Engineer: A helical tyrosine stands out at this site on phosphomevalonate dehydratase small subunit.
The target is: MEIKGRSISKGIVEGEALVSHKPISFLGGVNKEGIVVDRESDIYGKSIKDRILVFPTGKGSTVGSYVIYALGRKGILKGIVNRECEPIVATGAILGRIPLVDNIDISKIETGDWVVLDGDKGIVKIYKRD
The starting nanobody is: QVQLQESGGGLVQAGGSLRLSCAASGSLSGILKMGWYRQAPGKQRELVAAITNTDIELYANSVKGRFTISRDNAANTVYLQMNSLKPEDTAVYYCNVERQITSDLSEQYWGQGTQVTVSS

Here is the predicted structure of the unmutated complex.
Amino acid sequence: MEIKGRSISKGIVEGEALVSHKPISFLGGVNKEGIVVDRESDIYGKSIKDRILVFPTGKGSTVGSYVIYALGRKGILKGIVNRECEPIVATGAILGRIPLVDNIDISKIETGDWVVLDGDKGIVKIYKRD
Amino acid sequence: QVQLQESGGGLVQAGGSLRLSCAASGSLSGILKMGWYRQAPGKQRELVAAITNTDIELYANSVKGRFTISRDNAANTVYLQMNSLKPEDTAVYYCNVERQITSDLSEQYWGQGTQVTVSS
């Protein structure tokens, strides 16, 4: 399945989807190894490393842009798909060179799906495991 | 409800070093980050460095490789080691704590500021 969205940050990556149905705060929500440590998160305890992180939108502190940048530079956060990207996540992704496409109906993506994220064309390709 | 005590500012020659420290006291549950911002005359306050409660170190691009942030959790104290100082680093440096109040609300707390002046 292929969905056309909006290119926010360029680059092409692929990986297994990790889907959160709740907004994510990067300040305090993800540790330096890429583990989700926010106990209120529906993906608590999961690793974002080597995955395409799928969530509706970001929330929280403007410092979140710096956190996203740091995780991108370490190779931990490699790609983002949003329903609607907000400026903090967009800024962090662009500066961190993390491909990002938004305007995606994320209800079509499940954790474990294989995702090809084309940030240059604004396209998300979804390959179901079933 | 958070009190911040900064120290270590002053006048230094270009190429020199200073170490800032900031001790936090009061209501310290829920700290999300501790660090420093700076403000030069006529400019907006900008993040210099911070360390998060999840041990992520954050740096402004202008200070990477020259400044190092560290923390003593037992003393609730954060340190900024500033090496290879340039005249462009001249500013008032403010200690900052961001603290989570509710799941959807955080607050920031600020020190009084300490002047760092780098002469050429």
How do they meet?

Analyst: With both chains numbered sequentially, that is target Y66, against binder L47 and L58. Binder L32, K33 and T52 gather around target L27, on a loop. All structures and binding effects here are computed predictions, not measurements.

Engineer: What do L28I, I56F and I101V do in the first trial?

Analyst: The variant is far superior by the score and becomes the parent sequence. In CDR2, I56 reaches only target N31 and K32, while F56 adds the helical V67, A70 and L71. Covering that hydrophobic patch with a ring probably explains the gain, since positions 28 and 101 make no lasting contact, but no substitution is isolated.

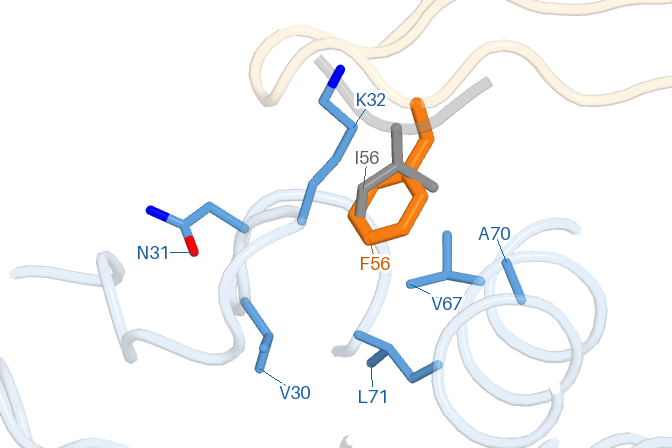
I56F, old side chain gray and new orange, with target N31, K32, V67, A70 and L71 in blue. Dashes in these pictures mark polar contacts in a single prediction; the description keeps to bonds found in a majority of the models.

Engineer: What about T52V with F56V?

Analyst: By the score, that is far inferior, with no reliable placement on the target. Valine is probably too short to span the F56 patch, though T52V also removes a hydroxyl beside target L27.

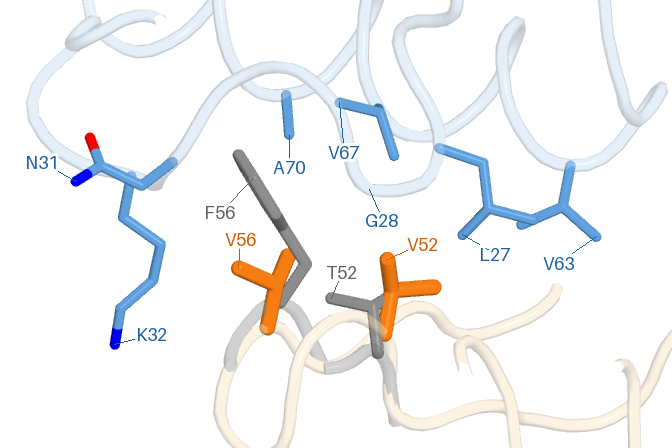
F56V and T52V overlaid on the parent pose, near target L27, K32 and V67.

Engineer: And L32P with E98W?

Analyst: Far inferior by the score, and the binding mode is uncertain. Proline may distort CDR1 where L32 meets target L27, while bulky tryptophan replaces the CDR3 carboxylate that hydrogen-bonds to target S61.

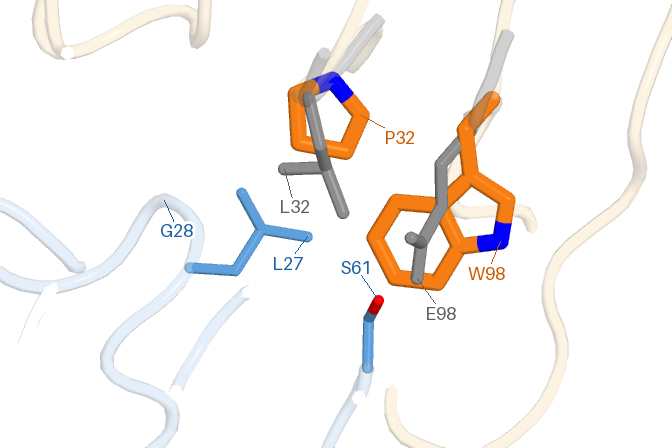
E98W and L32P with target L27, G28 and S61.

Engineer: How do K33S, F56I and E107R fare?

Analyst: They are inferior by the score. I56 gives up target V67, A70 and L71, S33 only grazes target L27 and V63, and binder D104 loses its salt bridge to target K59. Position 107 has no stable contact either way. The missing ring is a plausible cause.

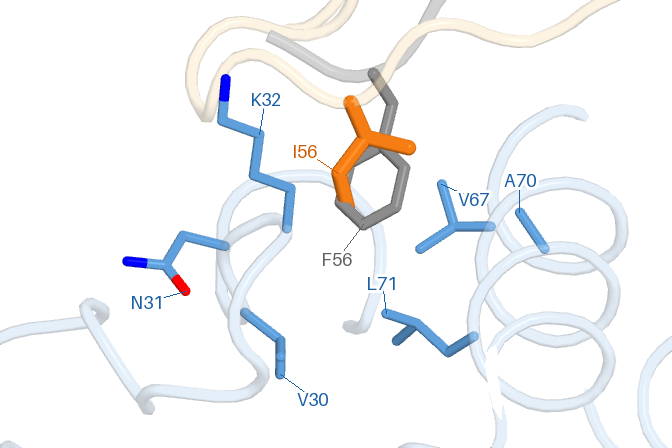
F56I with target N31, K32, V67, A70 and L71.

Engineer: Suppose F56I comes with D104S instead?

Analyst: That pair is far inferior by the score. It removes both the ring against the helix and the charge facing target K59, and without a dependable pose the contacts cannot apportion the loss.

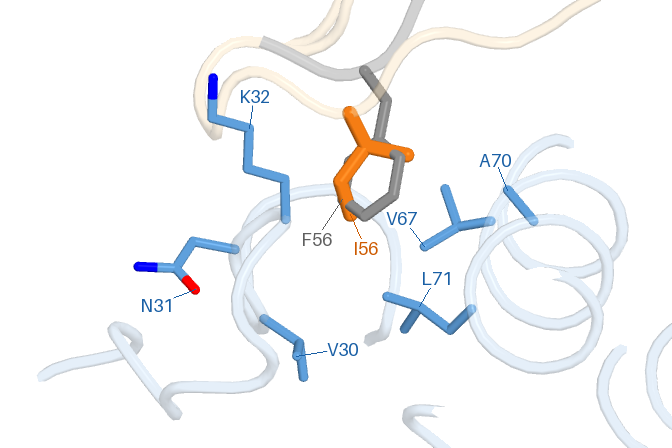
F56I beside target K32, V67, A70 and L71.

Engineer: What follows from L32R and Y59D?

Analyst: A design far inferior by the score. R32 still meets target L27, but binder K33 no longer does, position 59 loses its light touch on target Y66, and the D104 salt bridge goes. New charges may suit these largely nonpolar surfaces poorly.

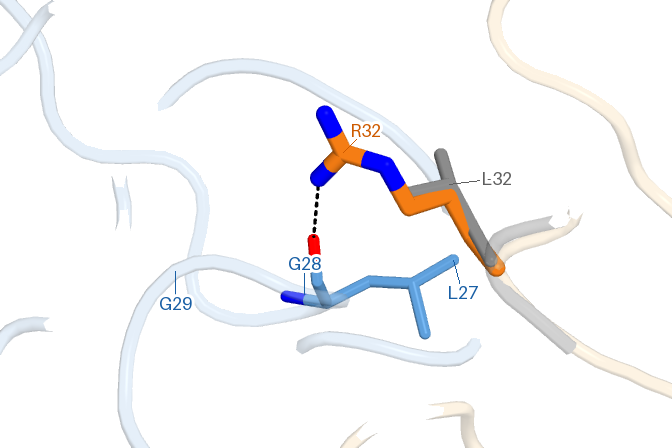
L32R with target L27, G28 and G29.

Engineer: And Q100K with S103K?

Analyst: This trial is superior by the score, so both join the parent sequence. Neither original CDR3 residue holds a contact, whereas K103 lies against target E40 and K100 brushes target D38 and E40. Positive charge plausibly complements this acidic loop, although no salt bridge to it appears.

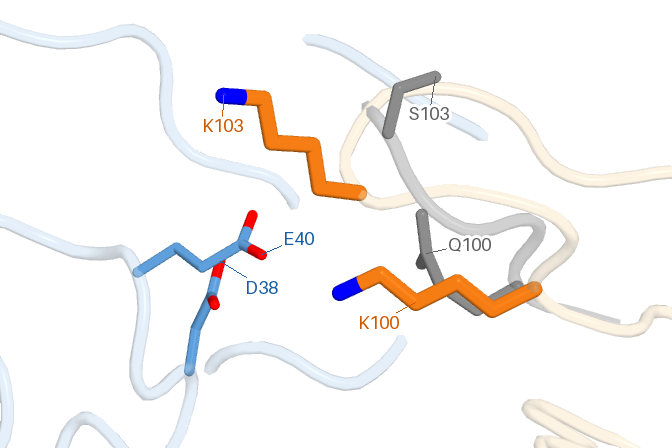
S103K and Q100K with target D38 and E40.

Engineer: What about T54N and F56K?

Analyst: They are far inferior by the score, leaving no trustworthy pose. T54 sits against target G28 and N31 and hydrogen-bonds to the V30 backbone. Asparagine may fit that loop badly, and lysine brings charge to the ring's hydrophobic patch.

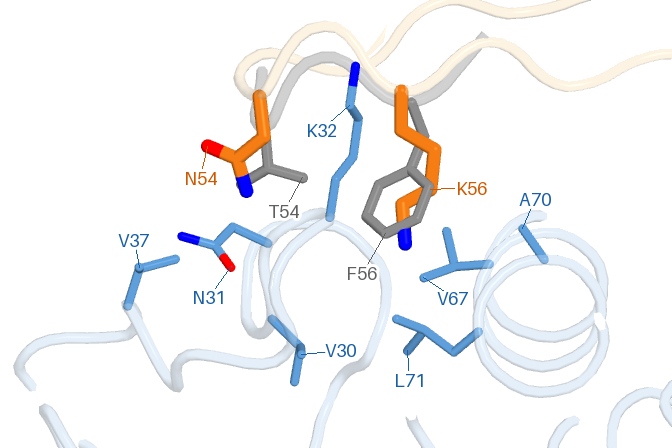
F56K and T54N overlaid on the parent pose, near target V30, N31 and V67.

Engineer: How does K33F with L58D compare?

Analyst: By the score it is far inferior, and its docking is unresolved. Phenylalanine may crowd target L27 and V63, where K33 lies, while aspartate replaces a nonpolar partner of target Y66 with a charge that is costly to bury.

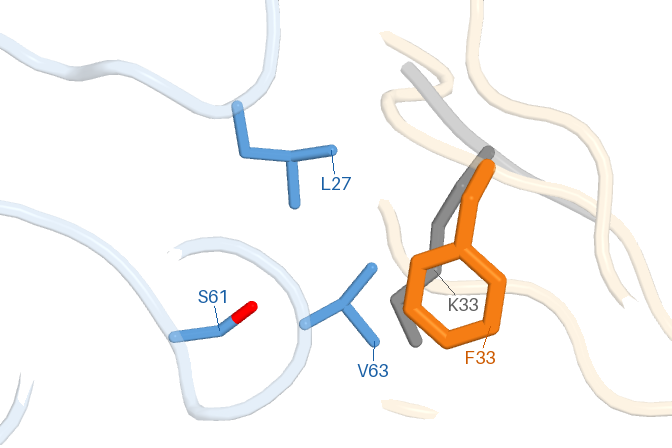
K33F with target L27, S61 and V63.

Engineer: Next, D55E, F56R and K103L?

Analyst: Far inferior by the score, with no clear placement. D55 only skims target K32, so likelier causes are arginine at the hydrophobic patch and the loss of lysine beside target E40.

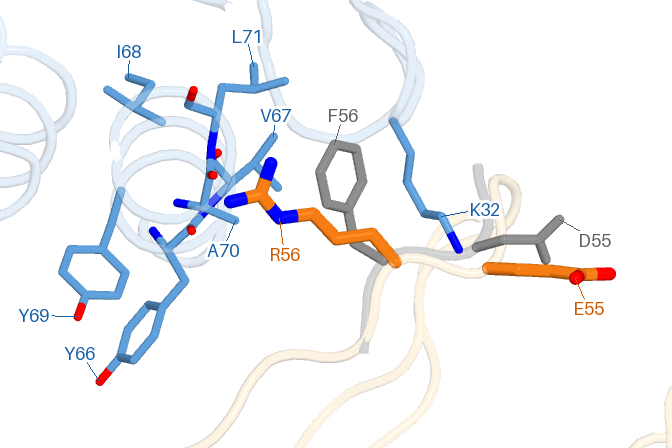
F56R and D55E overlaid on the parent pose, near target K32, V67 and A70.

Engineer: And L32D, F56Q and K103N?

Analyst: These too are far inferior by the score. The new contacts are uncertain, but polar groups replace hydrophobic ones at target L27 and the helix, and the charge near target E40 disappears. Any of these could contribute.

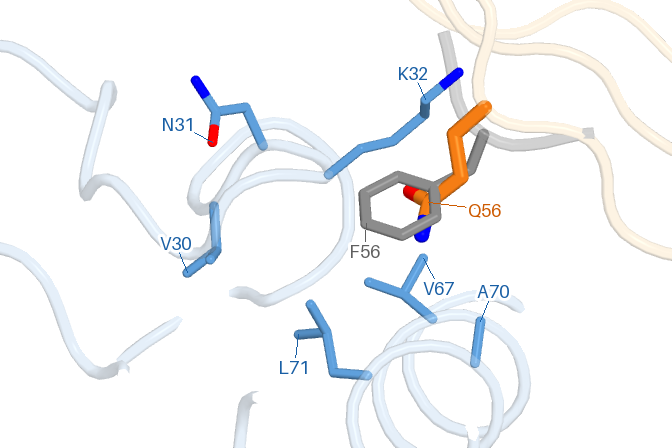
F56Q overlaid on the parent pose, near target V67, A70 and L71.

Engineer: What do L32M, L58T and Y59F give?

Analyst: A variant far inferior by the score. M32 and T58 still meet target L27 and Y66 respectively, position 59 loses only a faint touch, and binder D55 gains a backbone hydrogen bond with target K32. The contacts do not explain so large a drop.

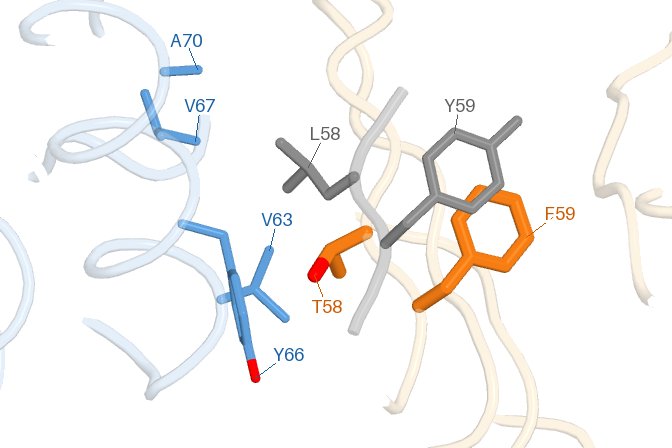
L58T and Y59F with target V63, Y66, V67 and A70.

Engineer: How about L32G, F56Y and L58I?

Analyst: The combination is far inferior by the score and cannot be placed reliably. Glycine removes a side chain from target L27, tyrosine adds a hydroxyl at the hydrophobic patch, and isoleucine shifts the branching beside target Y66. Tyrosine's own effect remains unknown.

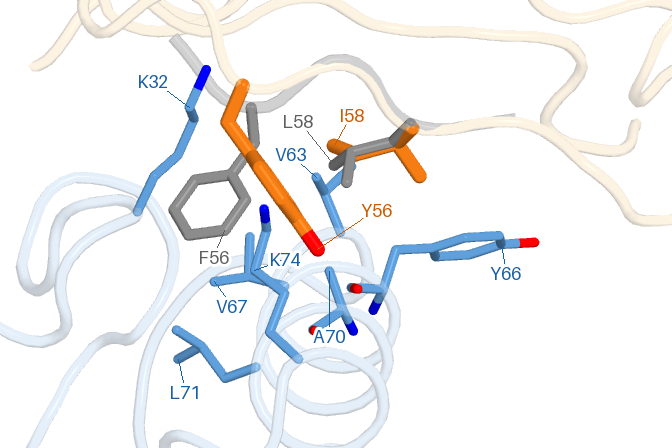
F56Y and L58I overlaid on the parent pose, near target Y66, V67 and L71.

Engineer: What happens with K33S and D104G?

Analyst: The result is superior by the score, and both enter the parent sequence. S33 keeps target L27 but releases V63, which binder A50 now meets, and framework L47 gains target T62. Binder T54 loses its hydrogen bond, while position 104, by now only grazing target K59, stays marginal. Smaller side chains may let the binder settle closer. K33S also appears in an inferior trial, but there F56 is missing.

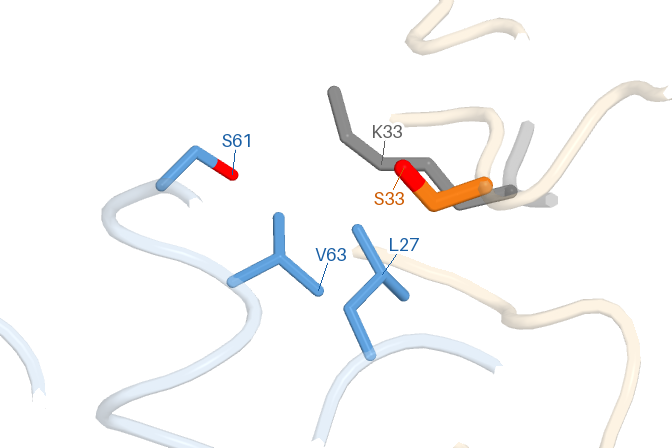
K33S with target L27, S61 and V63.

Engineer: And D55G, L58D and Q108N?

Analyst: By the score, far inferior, without a credible pose. D55 and Q108 have only glancing contacts, with target K32 and S61. L58 now rests on target Y66 and V67, so aspartate there is the main suspect.

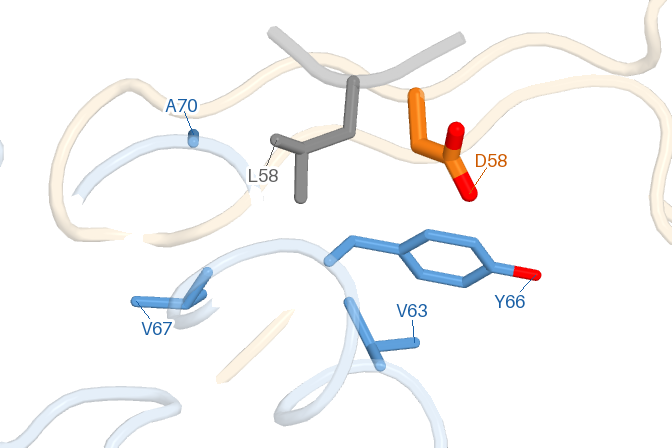
L58D with target V63, Y66, V67 and A70.

Engineer: What of S33E, K103R and Q108L?

Analyst: That set is inferior by the score. E33 reaches target V63 as well as L27, R103 keeps target E40, and L108 leaves target S61. Binder L47 loses target T62, perhaps because a longer residue at 33 holds the framework away.

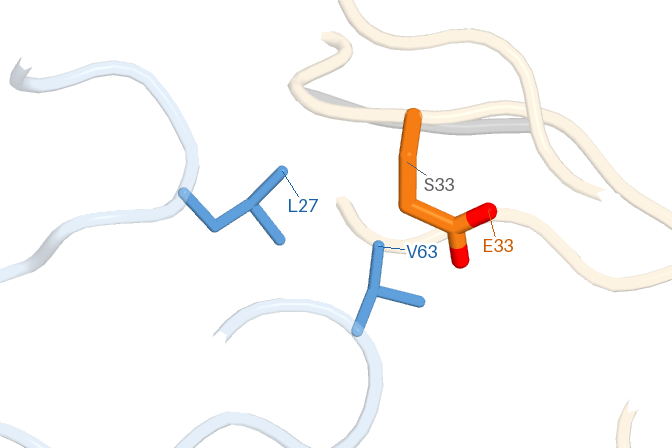
S33E with target L27 and V63.

Engineer: Which design is best overall?

Analyst: The one carrying L28I, K33S, I56F, Q100K, I101V, S103K and D104G. It is far superior to the start by the score, with a confidently predicted interface.
Its sequence is: QVQLQESGGGLVQAGGSLRLSCAASGSISGILSMGWYRQAPGKQRELVAAITNTDFELYANSVKGRFTISRDNAANTVYLQMNSLKPEDTAVYYCNVERKVTKGLSEQYWGQGTQVTVSS

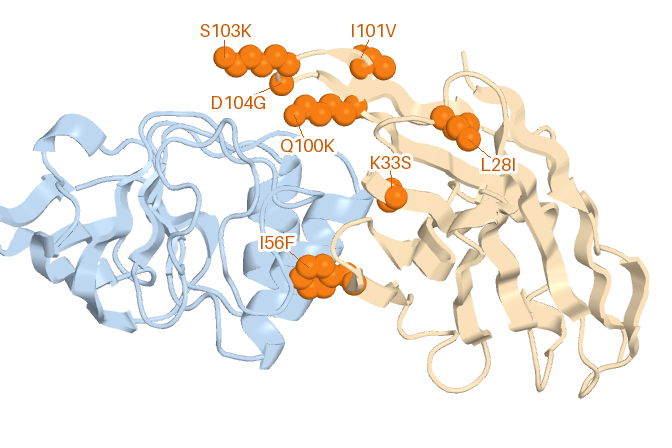
The final complex, target pale blue and binder pale orange, with side chains that differ from the start as orange spheres.

Engineer: So what does this target want from a binder?

Analyst: The predictions favor a hydrophobic center: phenylalanine at 56 against target V67, A70 and L71, with leucines at 47 and 58 on target Y66. Around target L27 they favor L32, T52 and a small residue at 33, with T54 along the same loop and E98 hydrogen-bonding to target S61. Lysines at 100 and 103 suit the acidic edge. They disfavor designs that shrink 56 or put charged or polar groups at 32, 56 or 58, though the substitutions come in groups, so each single preference is an inference.